# Editing a nanobody against a bacterial ArsR-type protein

The starting design is a nanobody (VHH) with no reliably predicted placement on its target, a bacterial HTH arsR-type domain-containing protein. All structures and binding effects described here are computed, not measured.

Target sequence: MRPLIHPAIDDVRPEAILHALSDPARAAIFARIMRAGCVEACSALAAVGDRVIPKSSLSNHFKILREAGLIRSERAGVEVRNHSRWDEIEARFPGLLPGIINAYAATPAGNADGIAALDDD

Starting nanobody: DVQLVESGGGLVQAGGSLRVSCAASGRTSRIYVTGWFRQAPGKEREFVAAIIWTGDSTYYADSVKGRFTISRDSAKNTVYLQMNSLKPEDTAVYYCAADFVLLNGDPSDPSEYQYWGQGTQVTVSS

Predicted complex (target, then binder):
Amino acid sequence: MRPLIHPAIDDVRPEAILHALSDPARAAIFARIMRAGCVEACSALAAVGDRVIPKSSLSNHFKILREAGLIRSERAGVEVRNHSRWDEIEARFPGLLPGIINAYAATPAGNADGIAALDDD
Amino acid sequence: DVQLVESGGGLVQAGGSLRVSCAASGRTSRIYVTGWFRQAPGKEREFVAAIIWTGDSTYYADSVKGRFTISRDSAKNTVYLQMNSLKPEDTAVYYCAADFVLLNGDPSDPSEYQYWGQGTQVTVSS
């Protein structure tokens, strides 16, 4: 079982955040984690838009978010719970996360197209 | 985290005007959107108006367009709803709501908002 890698807040890089959130579906996953405060890997995220995200793709999305410093993951038995690090990032980079997340929400057709394209990744 | 307090409600005659206010406190630098909703007795809560804090984008329910104006005073962390040409059907408890994101980009959906005030009564007499 691999260790869950989390950067210290002072080591979080803005370019890593931008890369992690450059994928519209991954940004939507992060926004749902942030809104819920904590989500189990599968059930809260199964219906992003009209699509069900494959379990293997979802695991990779969590890994990218975790290593970028956007979420903190912890094992709870056989499940992994993902917690938002929004407040830590907001304190360090004011306005960065709201700017990105709300820009996606302002382009609804783009969000639908981005989610539909994720199966090729 | 964020607390919202409405004020300025009251009794007004039809055709009159009233301004209600929504004062935000706490972590107000995170607020992205503020909306006004209303609920008359026995009815569902309905959207009235919303304003995006990072610009001047405003949204109105069709029933209030041209009569109501939403505005914001960033220095006071306060959002106003100016209600003109009031009608008896505008009688309701008016709630402000706020959030730091719009997950689905729909400011008219009450589920987009995590923070809600207690409401202020507006009564329009014929």

Numbering runs sequentially along each chain, not by an antibody scheme. Each variant edits the binder of the moment, the incumbent, meaning the best design so far.

## 1. Arginine 30 to glutamate, glycine 105 to serine

Entry for this CDR1 and CDR3 variant. Predicted verdict: impaired binder. One edit reverses a charge and the other restricts a flexible backbone. Neither design has a dependable pose, so contacts cannot explain the loss. The starting design remains the incumbent.

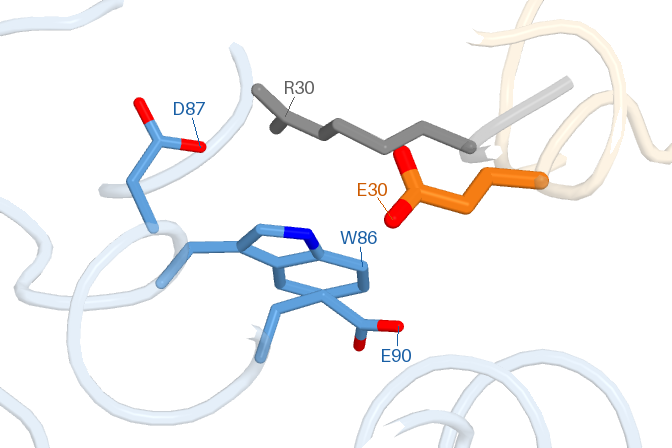
Arginine 30 to glutamate, with the old side chain gray, the new one orange, and target Trp86, Asp87 and Glu90 blue. Throughout, dashed lines are the polar contacts of just the one model drawn; the description keeps to bonds found in a majority of the models.

## 2. Valine 101 to isoleucine, leucine 103 to isoleucine

These two isoleucines in the binder: likely on par with the incumbent. Both CDR3 positions stay hydrophobic, and the placement stays too uncertain to assign contacts. Neither edit is kept.

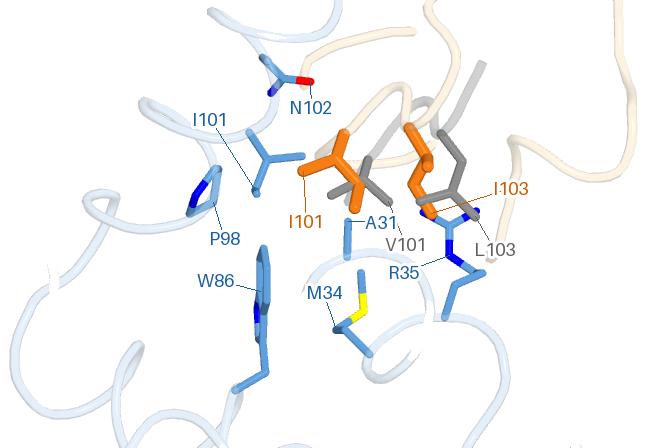
Valine 101 and leucine 103 to isoleucine, with target Ala31, Met34, Arg35 and Trp86.

## 3. Serine 57 to arginine

Here's my read on this edit: probably no real difference. A long, positive side chain in CDR2 leaves the pose unresolved, and the incumbent stands.

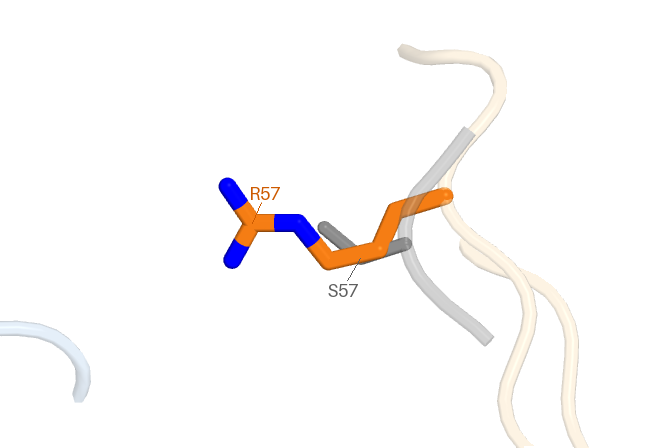
Serine 57 to arginine, with no target residue near enough to draw.

## 4. Glycine 105 to serine

With this edit alone, predicted target binding is enhanced. A credible pose emerges, with CDR3 Ser105 grazing target Ala105 and Ala106. So light a contact suggests that serine may act by steadying the loop. The result also implicates binder Glu30 in the first variant's loss. Ser105 is carried forward.

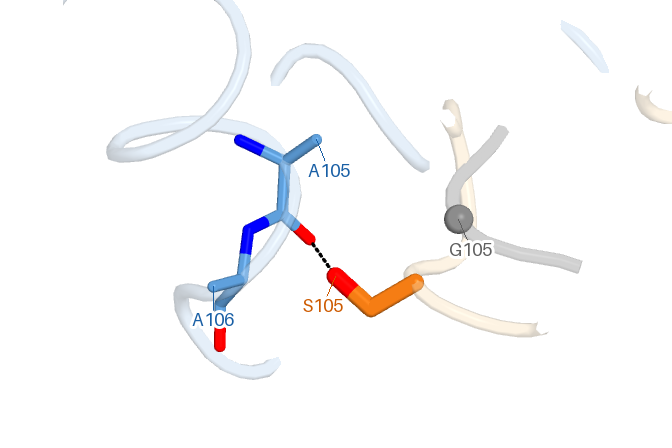
Glycine 105 to serine, with target Ala105 and Ala106.

## 5. Threonine 54 to isoleucine, serine 57 to arginine

Entry for this double CDR2 variant. Predicted verdict: improved binder. Binder Thr54 has no lasting contact, whereas Ile54 rests against target Pro98, whose nonpolar ring suits a hydrophobic partner. Position 57 stays unengaged.

The pose shifts: binder Tyr32 leaves target Asn102 to meet Trp86 and hydrogen-bond to Glu90. Binder Leu102 loses its backbone hydrogen bond to target Asn102, and binder Leu103 leaves target Asp119. The gain cannot be assigned to one edit, and both are kept.

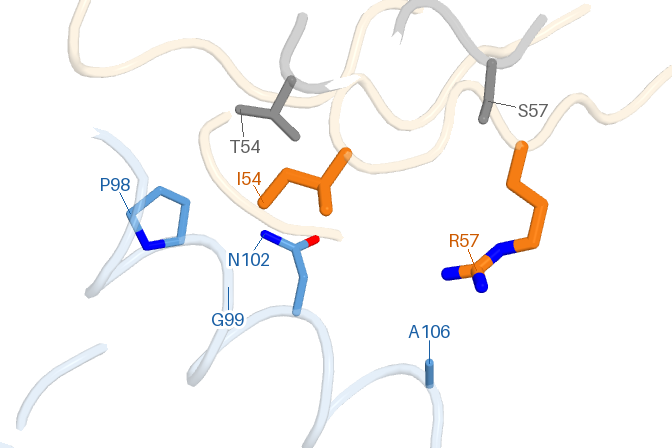
Threonine 54 to isoleucine and serine 57 to arginine, with target Pro98, Gly99, Asn102 and Ala106.

## 6. Threonine 58 to arginine

Arg58 in the binder: likely level with the incumbent. Neither side chain at this CDR2 position engages the target consistently, which may explain the indifference. The edit is dropped.

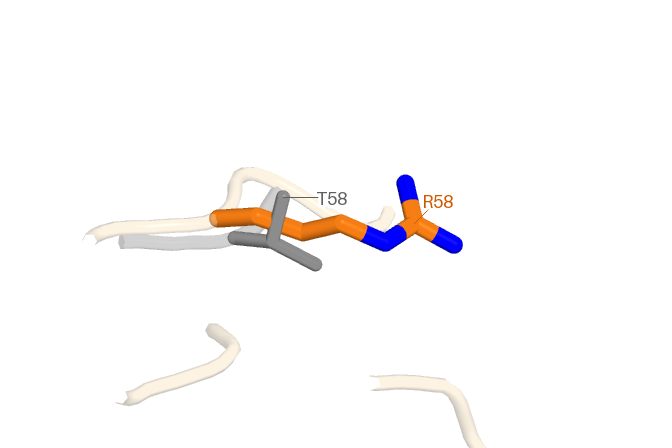
Threonine 58 to arginine, with no target residue in drawing range.

## 7. Aspartate 99 to glutamine

My read on this CDR3 edit: probably a large loss in affinity. Binder Asp99 forms a salt bridge with target Arg35; with the longer, neutral glutamine, no reliable pose remains. Whether the missing bridge or glutamine's own fit is responsible is unclear. The incumbent stays.

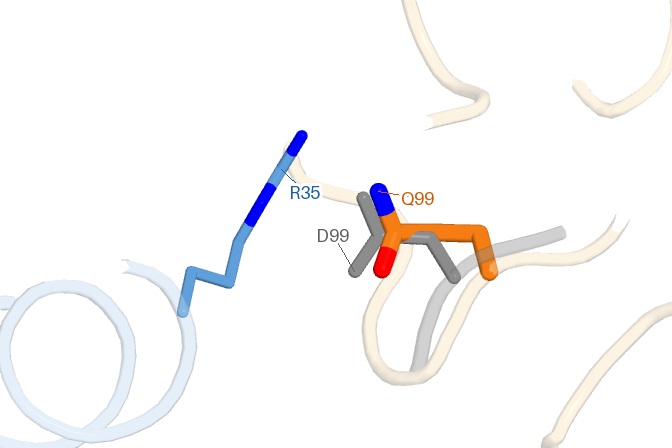
Aspartate 99 to glutamine, with target Arg35.

## 8. Serine 111 to threonine

In this CDR3 mutant, predicted target binding is preserved. Both residues only brush target Arg35, so the added methyl group seems to contribute little. Ser111 stays.

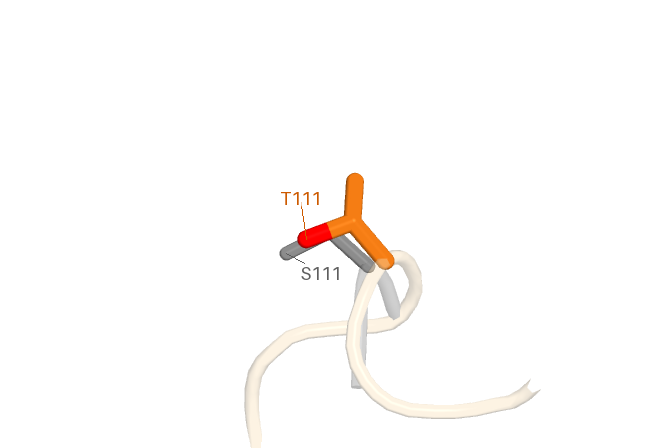
Serine 111 to threonine, with no target residue close enough to show.

## 9. Threonine 58 to arginine, aspartate 99 to valine, phenylalanine 100 to alanine

Entry for this triple variant. Predicted verdict: improved binder. In CDR3, Val99 replaces the salt bridge to target Arg35 with packing, so a negative charge is not essential here. Binder Ala100 gives up phenylalanine's contacts with target Ala31, Arg35 and Ile101, but retains Met34, Trp86 and a backbone hydrogen bond to Asn102. In CDR2, previously unengaged position 58 now skims target Pro108.

The pose moves, bringing binder Ile52 onto target Asn102 and binder Ile54 onto target Gly95 and Gly99. Binder Ser29 loses its hold on target Trp86, Asp87 and Glu90. Less bulk in CDR3 may let CDR2 settle closer, though no single edit can claim the gain. All three are carried forward.

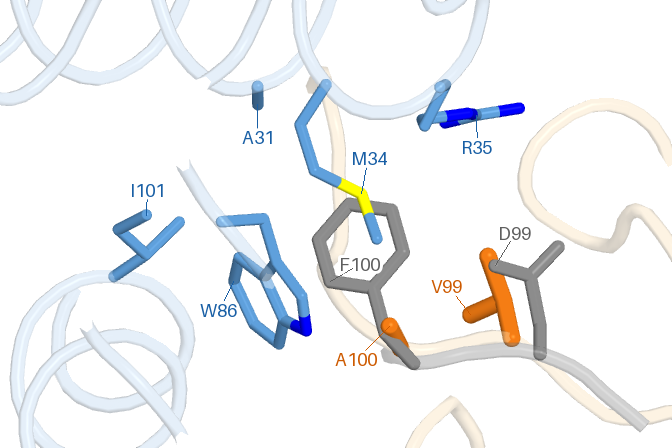
Phenylalanine 100 to alanine and aspartate 99 to valine, with target Met34, Arg35 and Trp86.

## 10. Isoleucine 54 to methionine, asparagine 104 to leucine

This pair in the binder: likely far poorer than the incumbent. CDR2 Ile54 lies against target Gly95, Pro98 and Gly99, while CDR3 Asn104 meets target Gly49 and Asp50 and hydrogen-bonds to the latter's backbone. The variant has no trustworthy pose. Leucine's side chain cannot make that bond, and flexible methionine may fit less snugly, but the effects are not separated. Both edits are dropped.

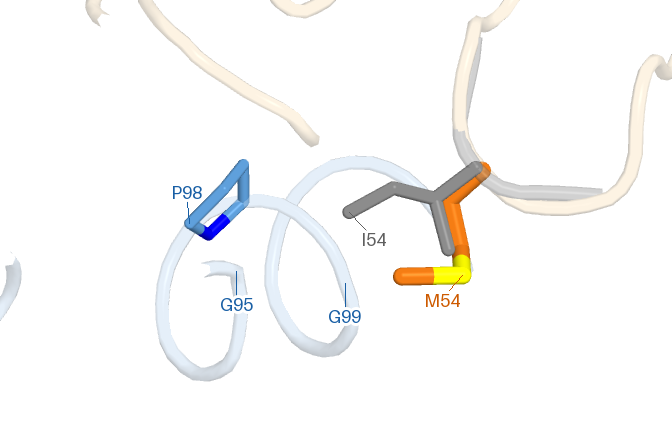
Isoleucine 54 to methionine, laid onto the earlier design's pose, with target Gly95, Pro98 and Gly99.

## 11. Leucine 103 to tyrosine

Here's my read on this edit: probably a gain in affinity. CDR3 Tyr103 retains leucine's packing against target Ala31 and Arg32, but not Arg35. Binder Val101 also leaves target Arg35, and binder Ser105 leaves target Ala105. A flat ring may suit this helical surface, although the contacts alone do not explain the gain. Tyr103 is kept.

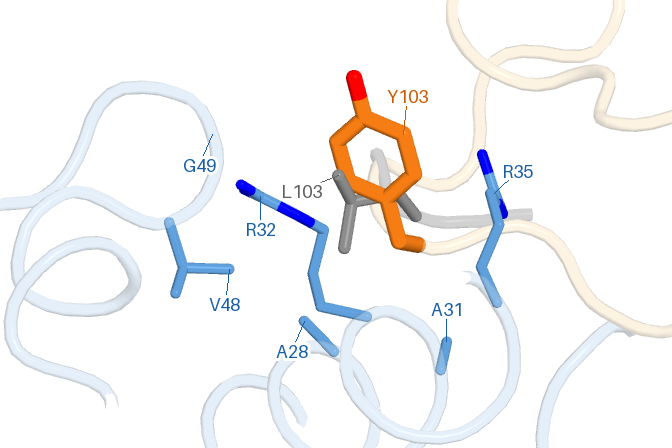
Leucine 103 to tyrosine, with target Ala28, Ala31, Arg32 and Arg35.

## 12. Serine 29 to leucine, arginine 57 to histidine

In this double mutant, predicted target binding is diminished. CDR2 Arg57 by now hydrogen-bonds to the backbone of target Asn102, Ala105 and Ala106 and leans on Pro108. The shorter histidine only packs against target Ala106. In CDR1, Ser29 grazes target Trp86 and Glu90, and Leu29 only the latter.

As the pose shifts, binder Tyr59 loses target Pro108 and binder Ser105 regains target Ala105. The missing hydrogen bonds plausibly matter, but either edit could contribute. Neither is kept.

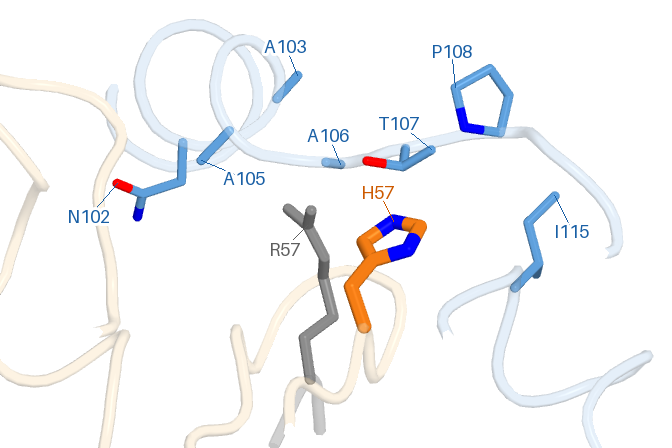
Arginine 57 to histidine, with target Asn102, Ala105, Ala106 and Pro108.

## 13. Isoleucine 54 to serine, arginine 57 to serine

Entry for this CDR2 variant. Predicted verdict: severely impaired binder. Ser54 trades isoleucine's packing for faint contact with target Pro98 and Gly99, and Ser57 keeps none of arginine's contacts. Binder Tyr59 again loses target Pro108, while binder Tyr32 picks up target Gly95. Serine seems too short at both sites, though their shares of the loss are unknown. The incumbent stands.

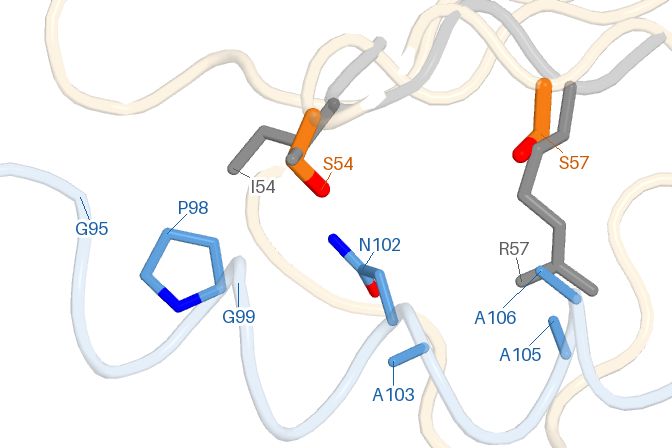
Arginine 57 and isoleucine 54 to serine, with target Pro98, Gly99, Asn102 and Ala105.

## 14. Serine 29 to threonine, tryptophan 53 to tyrosine

These edits in the binder: likely better than the incumbent. Where CDR1 Ser29 merely brushes target Trp86 and Glu90, Thr29 makes a backbone hydrogen bond to that tryptophan. CDR2 position 53 has no consistent contact with either ring, and binder Arg57 loses its bond to target Ala106. Branched threonine may help position the backbone, but an indirect effect of Tyr53 is also possible. Both are carried forward.

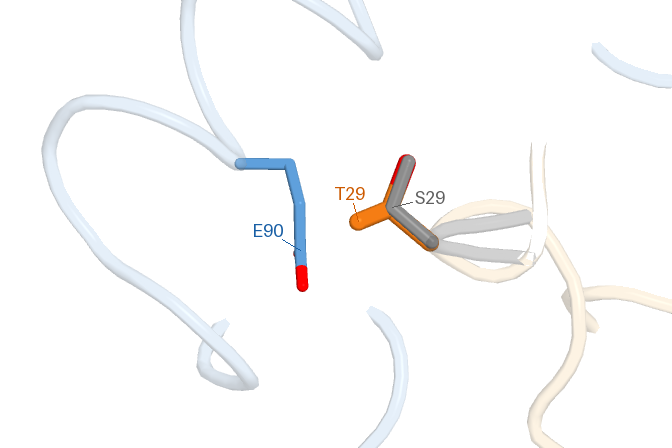
Serine 29 to threonine, with target Glu90.

## 15. Threonine 34 to serine

My read on this CDR1 edit: probably no real difference. Neither residue holds a contact with the target, consistent with a dispensable methyl group. The binder keeps Thr34.

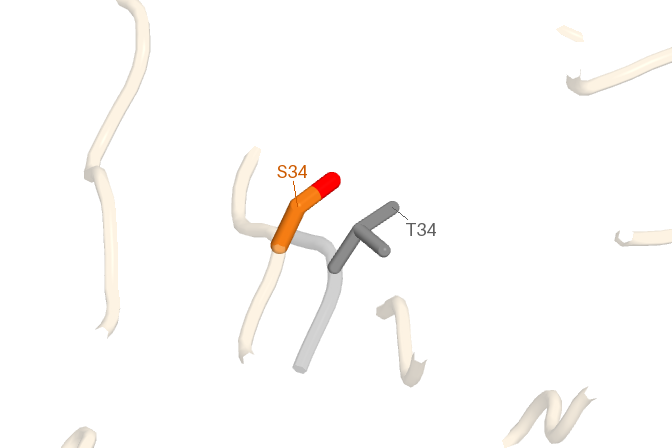
Threonine 34 to serine, with no target residue near enough to draw.

## The final design and what the target favors

Variant 14 is the best overall, with a confidently modelled interface and far better predicted binding than the start. It carries Thr29, Tyr53, Ile54, Arg57, Arg58, Val99, Ala100, Tyr103 and Ser105.

Final nanobody: DVQLVESGGGLVQAGGSLRVSCAASGRTTRIYVTGWFRQAPGKEREFVAAIIYIGDRRYYADSVKGRFTISRDSAKNTVYLQMNSLKPEDTAVYYCAAVAVLYNSDPSDPSEYQYWGQGTQVTVSS

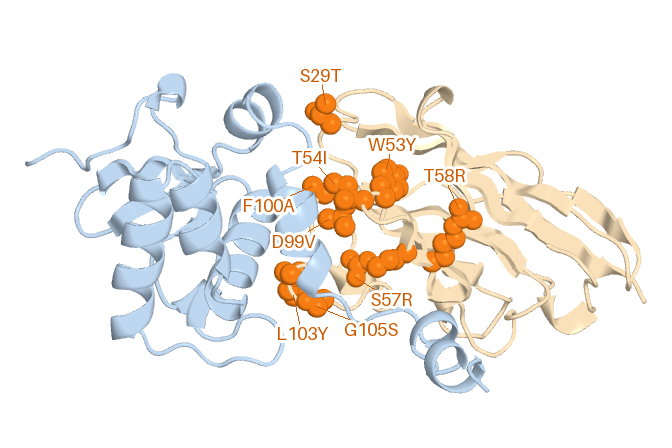
The final complex, with the target pale blue, the binder pale orange, and side chains that differ from the start as orange spheres.

The predictions favor nonpolar packing on the target's helices. Binder Val101 covers target Ala31, Met34, Trp86, Pro98 and Ile101, and binder Ile54 fits the target's Gly95, Pro98 and Gly99 patch. Aromatic rings flank them, with binder Tyr32 against target Trp86 and Glu90, and binder Tyr103 against target Ala31 and Arg32.

Around this core they favor polar groups that reach their partners. Binder Arg27 and Arg30 form salt bridges with target Asp87, which may explain the cost of Glu30. Binder Arg57, Tyr59, Asn104 and Gln114 hydrogen-bond to the target's backbone, while the binder's own backbone engages target Arg35, Trp86 and Asn102. Serine is preferred to glycine at binder position 105, and Val99 and Ala100 are supported only as a set with Arg58.

In the binder, the predictions disfavor glutamate at 30 and glutamine at 99. Less certainly, because the edits come in pairs, they argue against shortening Arg57, replacing Ile54 with serine or methionine, and removing the amide of Asn104.